# Editing a minibinder against an ImmA/IrrE family metallo-endopeptidase

The surface this binder covers is a patch of largely hydrophobic strands, bordered by a more polar loop and by a helix that carries an aspartate. It belongs to an ImmA/IrrE family metallo-endopeptidase from Lactiplantibacillus. The binder, a 74-residue minibinder, meets it with four strands of its own.

Target sequence: MNDKFEVFMERLLQYAFDSKIGYILTKKLEPYTPSVAVPEDNQIIINMNWHNHDEIPFSLAHEIGHFVNGDTGTLYYTSNTFMQKSEREANLRALELILPIYADINQGMVPNNYQTVMNQLQIPQCLDSDVRVQLFKMDFH

Starting binder sequence: QKYRAVSVLLIRIGNKYRALIQLDDGRVVVAPIDEFDLSKYEPDVAEKLKKNFDEFVKKYPPSNETVEVEASIN

Modelled complex:
């Protein structure tokens, strides 16, 4: 369980603010409505009523990733080909954002078992090899 | 072919009016309220969306604050 939820959110939102990315944290969406990035409006809309509370920090990092990657289009989530590539790149960027925060919060002590990190941050299991690569890069530059 | 919506959030940022609509198949659409093609929605949903959009613009004139309003479509 991610008992450092508030710290992750504060760090990620500070990154968004420093990057000139607007954000709206809303509790007025349904529990299964996904968060979205709207680059054309320079806005991230984060569903704070999301059914799995511990997923919200990674979801926020993911939406920030769309901005950093320069993704566009209001409906790009419905294009299978473009959605798959854009979503993977956003996930990779999200790992680059959230894993250093995790390490910092844990005073540089990251578990050897990367699955522990993934479980605490609710990172999708399809990213397990990517998490291993990112954690390796953080240890050796 | 025609869309049904399960939830709608209306958002005004400054002088820009947006809607976030979740469709019944799970897709999410975010666009300016004047860019939605309401003819692609089931007639009862389209009528409610138009009413909600018009009321939102009238009730919340432009300002420096962000406004969020849940809209009823049932």
């Amino acid at each position: 369980m991610n008992d450092k939820f508030e710290v992750f959110m504060e760090r990620l939102l500070q990154y968004a603010f420093d990057s000139k990315i607007g954000y709206i944290l809303t509790k007025k969406l349904e529990p299964y409505t996904p968060s979205v990035a709207v680059p054309e409006d320079n806005q991230i809309i984060i569903n704070m009523n999301w059914h799995n509370h511990d997923e919200i920090p990674f979801s926020l990092a993911h939406e920030i990733g769309h901005f950093v990657n320069g993704d566009t289009g209001t409906l790009y989530y419905t294009s299978n080909t473009f959605m798959q590539k854009s979503e993977r790149e956003a996930n990779l960027r999200a790992l680059e954002l959230i894993l250093p925060i995790y390490a910092d919060i844990n005073q540089g002590m990251v578990p050897n078992n990367y699955q522990t990190v993934m479980n605490q941050l609710q990172i999708p299991q399809c990213l397990d090899s990517d998490v291993r690569v990112q954690l390796f890069k953080m240890d050796f530059h | 072919q025609k869309y049904r919506a399960v939830s709608v959030l209306l958002i005004r940022i400054g002088n820009k009016y947006r809607a976030l609509i979740q469709l019944d198949d799970g897709r999410v659409v975010v666009a300016p309220i004047d860019e939605f093609d309401l003819s692609k929605y089931e007639p009862d949903v389209a009528e409610k969306l138009k009413k909600n959009f018009d009321e939102f613009v009238k009730k919340y004139p432009p300002s420096n604050e962000t406004v969020e309003v849940e809209a009823s479509i049932n």

All structures and binding effects described here are predicted by computation, not measured. Each trial makes one edit to the template, meaning the best design so far, and an edit is carried forward only if it ranks higher.

## The binder's middle strands and helix

Trial 1 changes binder Arg18 to Asn, and the design ranks lower. From the second strand, arginine lies against target Asp41 and forms a salt bridge with it. With asparagine, the binder cannot be placed reliably on the target. A shorter, neutral side chain cannot supply that charge pairing, which probably accounts for the drop.

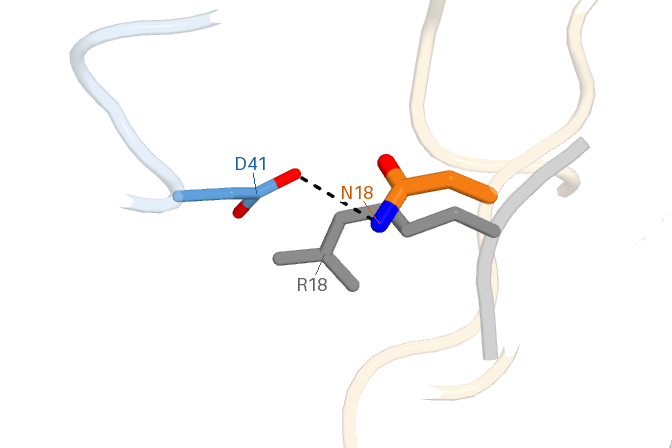
Binder Arg18 to Asn beside target Asp41, with the old side chain in gray, the new one in orange and the target in blue. Dashes in these pictures mark polar contacts in a single prediction; a bond that most other predictions lack is treated as absent in the text.

In trial 2, Val28 to Phe on the binder's third strand is computed to be unfavorable. Valine rests against target Pro34 and Val36, whereas the edited design has no dependable predicted arrangement. Both side chains are hydrophobic, so the likely difficulty is the bulk of the ring.

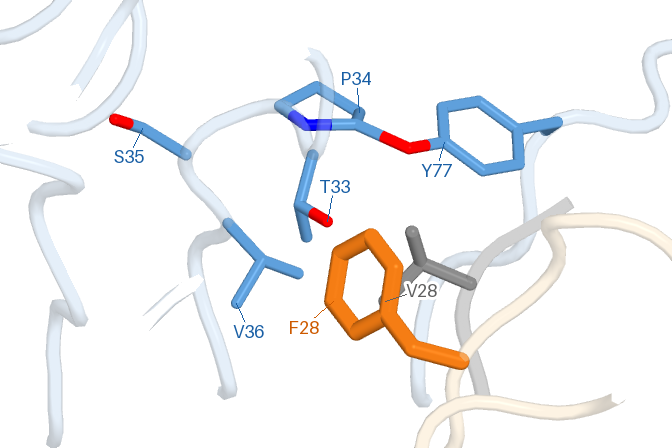
Binder Val28 to Phe near target Pro34, Val36 and Tyr77.

Trial 3, Asn52 to Asp in the binder's helix, leaves the ranking about the same and is not kept. Neither residue makes steady contact with the target, so the added negative charge has no evident partner there.

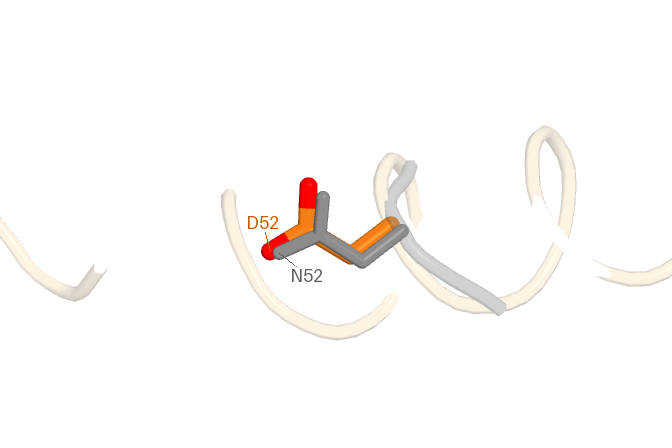
Binder Asn52 to Asp, with no target residue close enough to draw.

Changing binder Val30 to His in trial 4 gives a design that ranks lower. This third-strand valine sits against target Val38 and Ile45, and its backbone hydrogen-bonds to target Thr74. The histidine complex is too uncertain for its contacts to be read. A larger, polar ring plausibly fits poorly among these aliphatic side chains.

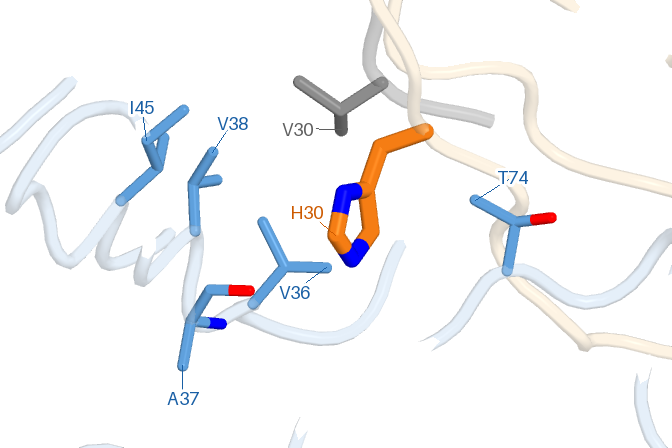
Binder Val30 to His among target Val38, Ile45 and Thr74.

## Facing target Thr33

Trial 5 takes binder Gln22 to Ile, on the second strand, and is computed to be unfavorable. Glutamine touches target Thr33 and hydrogen-bonds to it. Isoleucine has no side-chain group that can make such a bond, and it yields no trustworthy model of the complex. This suggests that the threonine needs a polar partner.

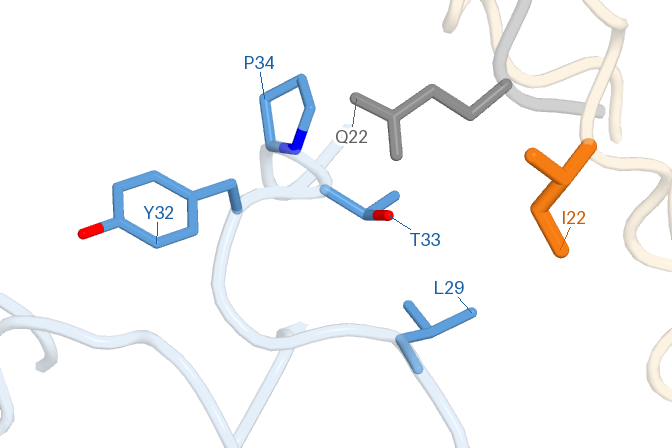
Binder Gln22 to Ile near target Tyr32, Thr33 and Pro34.

Trial 6 takes binder Gln22 to His, and the design ranks far higher, becoming the template. Histidine keeps both the contact and the hydrogen bond with target Thr33, while binder Leu9 loses touch with target Thr26. These contacts do not explain so large a gain. One possibility is that the rigid ring offers a hydrogen-bonding group with less flexibility to lose on binding.

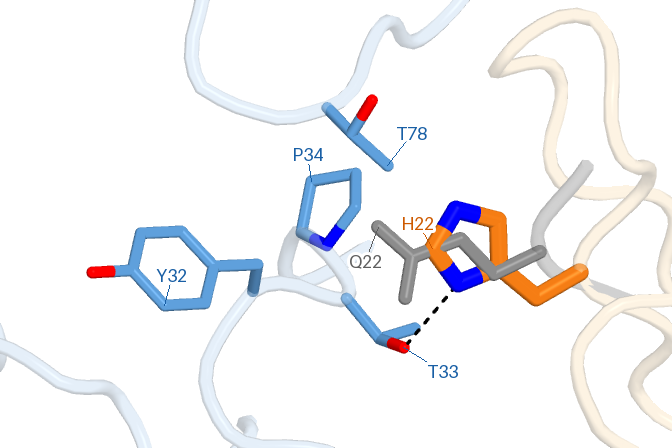
Binder Gln22 to His near target Tyr32, Thr33 and Pro34.

## Along the target loop from Lys28 to Pro34

Trial 7, Leu9 to Val on the binder's first strand, ranks far lower than the His22 template. Leucine leans on target Leu29. Valine keeps that contact and adds target Lys28, but the backbone hydrogen bond from binder Glu68 to target Lys28 disappears. The shorter, beta-branched side chain may change how the loop settles against the binder.

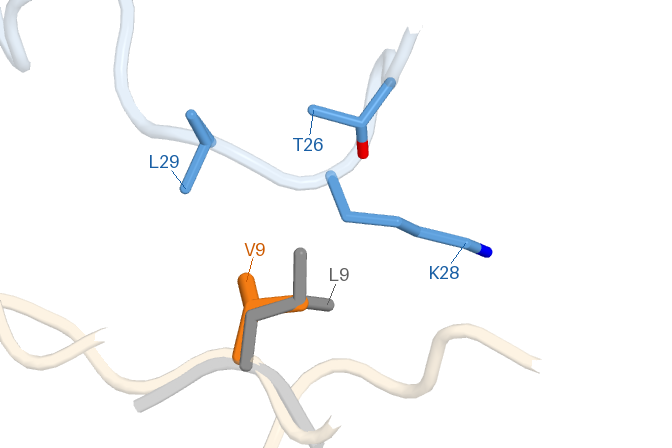
Binder Leu9 to Val beside target Thr26, Lys28 and Leu29.

With binder Leu9 to His, trial 8 is computed to be strongly unfavorable. Histidine touches target Leu29 just as leucine does, so the contacts alone give no reason. Read alongside the valine result, it suggests that this position needs both leucine's reach and its nonpolar surface.

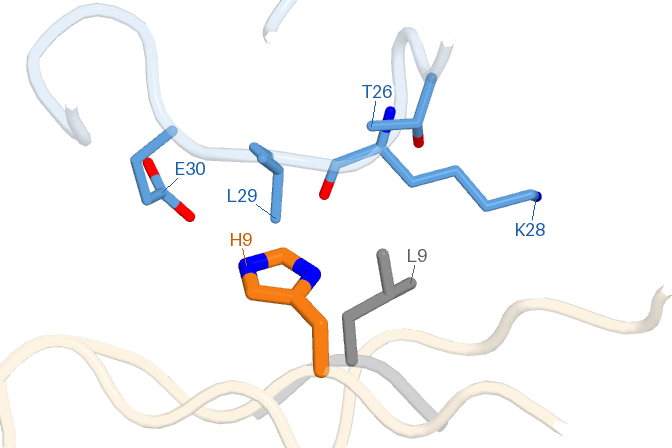
Binder Leu9 to His beside target Lys28, Leu29 and Glu30.

In trial 9, binder Val28 to Met ranks far lower. Methionine keeps target Pro34 but trades Val36 for Thr33. Elsewhere, binder Ser7 gains contact with target Glu30 and binder Leu9 with target Thr26 and Lys28, while binder Glu70 leaves Lys28. As with phenylalanine, the side chain may be too large for the site, here shifting the interface around it. New contacts need not mean a better fit.

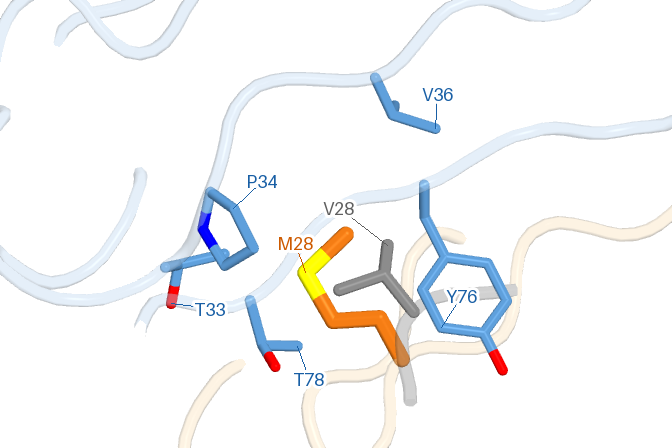
Binder Val28 to Met near target Thr33, Pro34 and Val36.

The edit in trial 10, binder His22 to Leu, is computed to be strongly unfavorable. Leucine only grazes target Thr33, and the hydrogen bond is gone. Binder Ser7 picks up target Glu30, and binder Val30 exchanges target Ile45 for Val36. Together with the isoleucine trial, this implies that hydrophobic bulk cannot replace a polar partner for Thr33.

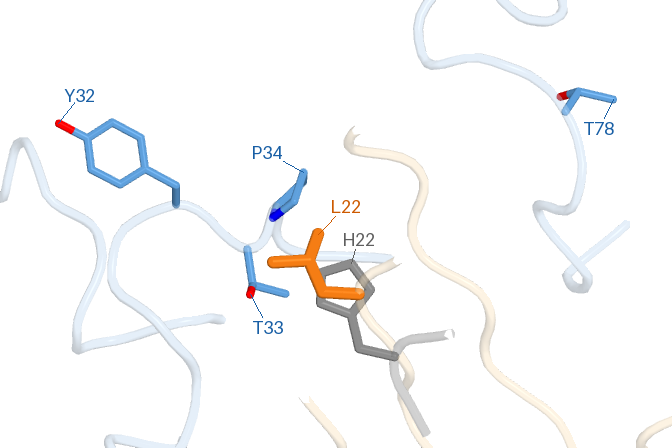
Binder His22 to Leu near target Tyr32, Thr33 and Pro34.

## The rim of the interface and target Glu30

Trial 11 changes Arg27 to Ala on the binder's third strand and ranks about level with the template, which keeps its arginine. Neither side chain holds a steady target contact. Neighbors in a strand generally point in opposite directions, which may be why position 27 tolerates an edit while position 28 is sensitive.

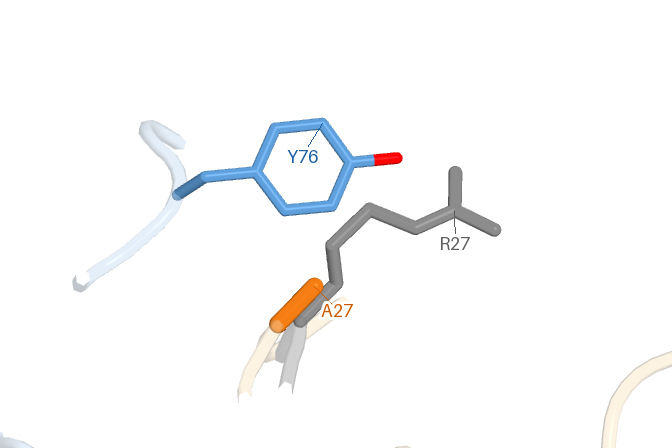
Binder Arg27 to Ala, shown with target Tyr76.

For trial 12 the edit is Ser7 to Lys, on the binder's first strand, and it ranks far lower. Serine only brushes target Glu30 and Thr33. Lysine lies along target Leu29 and Glu30 and forms a salt bridge with the latter, while binder Leu9 gains target Lys28. These attractive-looking contacts leave the drop unexplained. Perhaps the salt bridge does not repay the cost of confining a long side chain and stripping water from it.

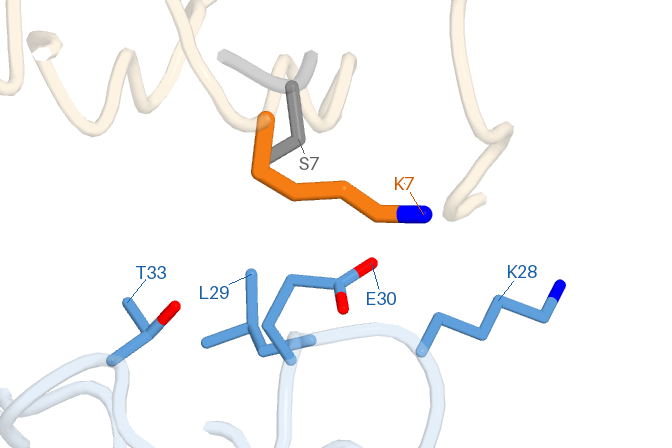
Binder Ser7 to Lys beside target Lys28, Leu29, Glu30 and Thr33.

Binder Ser7 to Arg, in trial 13, is computed to be strongly unfavorable. Where serine sits lightly against the loop, arginine leaves the binder's placement unresolved. Long, positive side chains seem ill suited here despite target Glu30, possibly because of their size or the positive charge of nearby target Lys28.

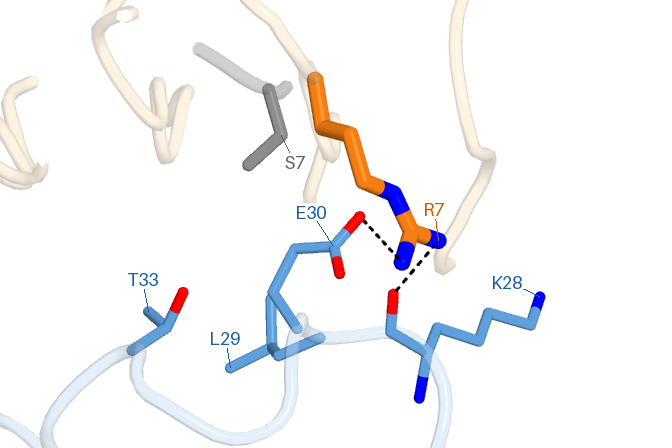
Binder Ser7 to Arg beside target Lys28, Leu29, Glu30 and Thr33.

Binder Ser7 to Asp, in trial 14, is computed to be favorable and joins His22 in the template. Serine's faint touch gives way to close contact with target Leu29, Glu30 and Thr33, with hydrogen bonds to Thr33 and the backbone of Glu30. These bonds appear to outweigh the repulsion expected from Glu30's nearby negative charge. Short carboxylate side chains are good acceptors for backbone NH groups, so a loop's backbone can matter as much as its charges.

The surrounding interface also adjusts. Binder Ile11 gains contact with target Ile45, and binder Glu68 with target Thr26. Binder Thr66 replaces Ile13 against target Ile24, and binder Glu70 no longer rests on target Lys28.

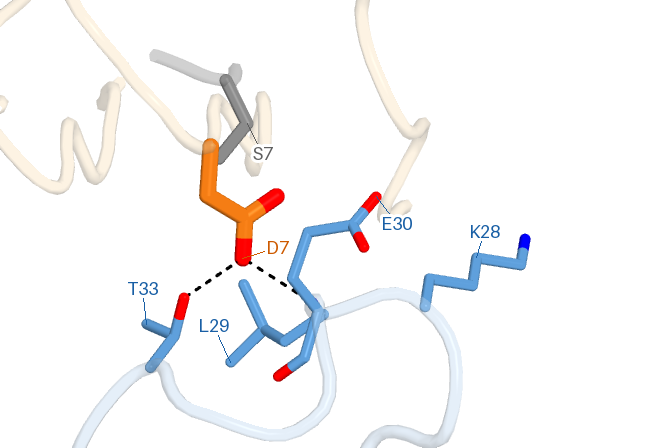
Binder Ser7 to Asp beside target Lys28, Leu29, Glu30 and Thr33.

## The target loop's backbone and the adjoining strands

Trial 15 returns binder His22 to Gln, now with Asp7 present, and ranks far lower. In this template, histidine contacts target Thr33 and Pro34 and hydrogen-bonds to Thr33. Glutamine keeps the Thr33 interactions and adds a hydrogen bond to the backbone of target Tyr32, but loses Pro34. The preference for histidine thus holds with either Ser7 or Asp7, and may reflect the shape of its ring as well as its polarity.

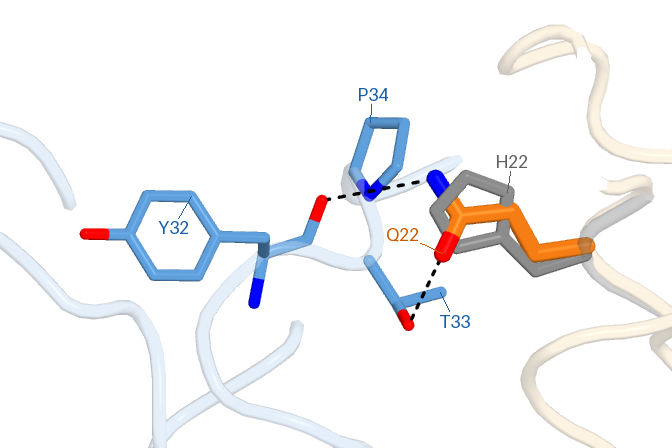
Binder His22 to Gln near target Tyr32, Thr33 and Pro34.

When trial 16 changes binder Asp7 to His, the design ranks lower. Histidine still touches target Leu29 and Glu30, but hydrogen-bonds to the backbone of target Lys28, giving up the bonds to Glu30 and Thr33. The surrounding adjustments that came with aspartate also reverse. A compact acceptor seems to match this loop better than a larger ring.

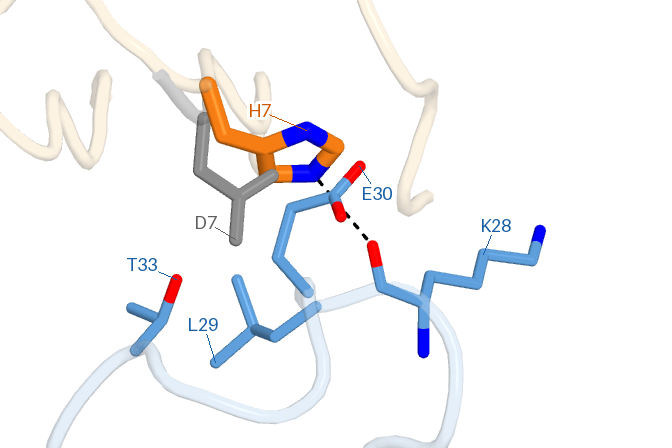
Binder Asp7 to His beside target Lys28, Leu29, Glu30 and Thr33.

Trial 17, Leu20 to Met on the binder's second strand, is computed to be roughly neutral, so leucine stays. Both residues nestle against target Leu29 and Ile45, and methionine also reaches target Val36. This patch apparently accepts either hydrophobic side chain, with no clear reward for the extra reach.

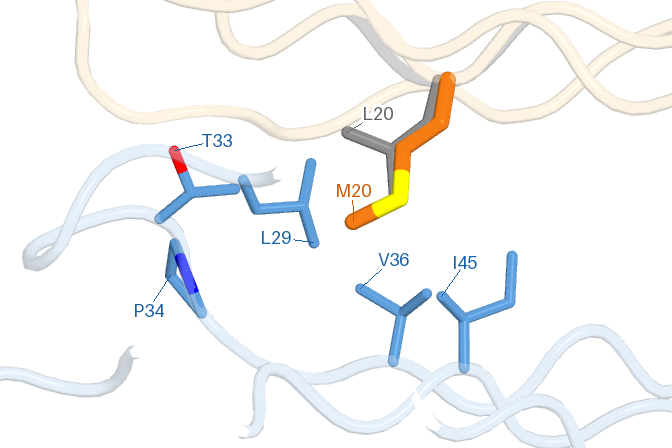
Binder Leu20 to Met among target Leu29, Val36 and Ile45.

## The whole interface

The best design overall carries Ser7 to Asp and Gln22 to His. It ranks far higher than the starting binder, and its interface is predicted with confidence.

Final binder sequence: QKYRAVDVLLIRIGNKYRALIHLDDGRVVVAPIDEFDLSKYEPDVAEKLKKNFDEFVKKYPPSNETVEVEASIN

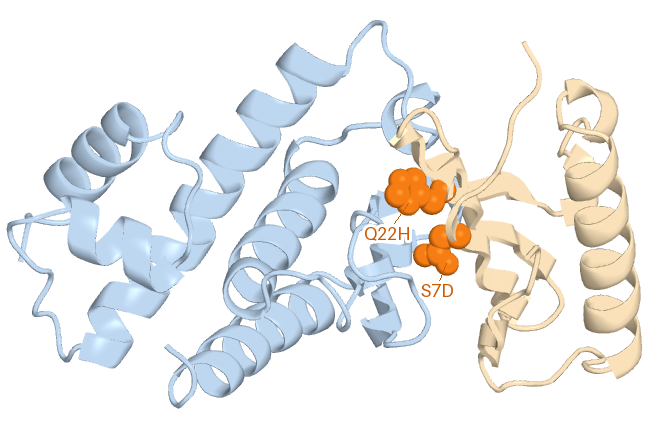
The final complex, with the target in pale blue, the binder in pale orange and the edited side chains Asp7 and His22 as orange spheres.

The predictions favor compact polar partners for the target's loop: aspartate at binder position 7, bonding to Thr33 and the Glu30 backbone, and histidine at position 22, against Thr33 and Pro34. They also favor keeping binder Arg18 paired with target Asp41.

For the hydrophobic surface, they favor closely sized nonpolar side chains on the binder: leucine at 9 against target Leu29, leucine or methionine at 20 against target Leu29 and Ile45, and valines at 28 and 30 against target Pro34 and Val38, respectively. Binder positions 27 and 52 appear indifferent to the edits tried.

The predictions argue against lysine, arginine or histidine at binder position 7, valine or histidine at 9, asparagine at 18, aliphatic residues or glutamine at 22, larger side chains at 28, and histidine at 30. On this surface, an added salt bridge or hydrogen bond seems to help only when the side chain making it also fits.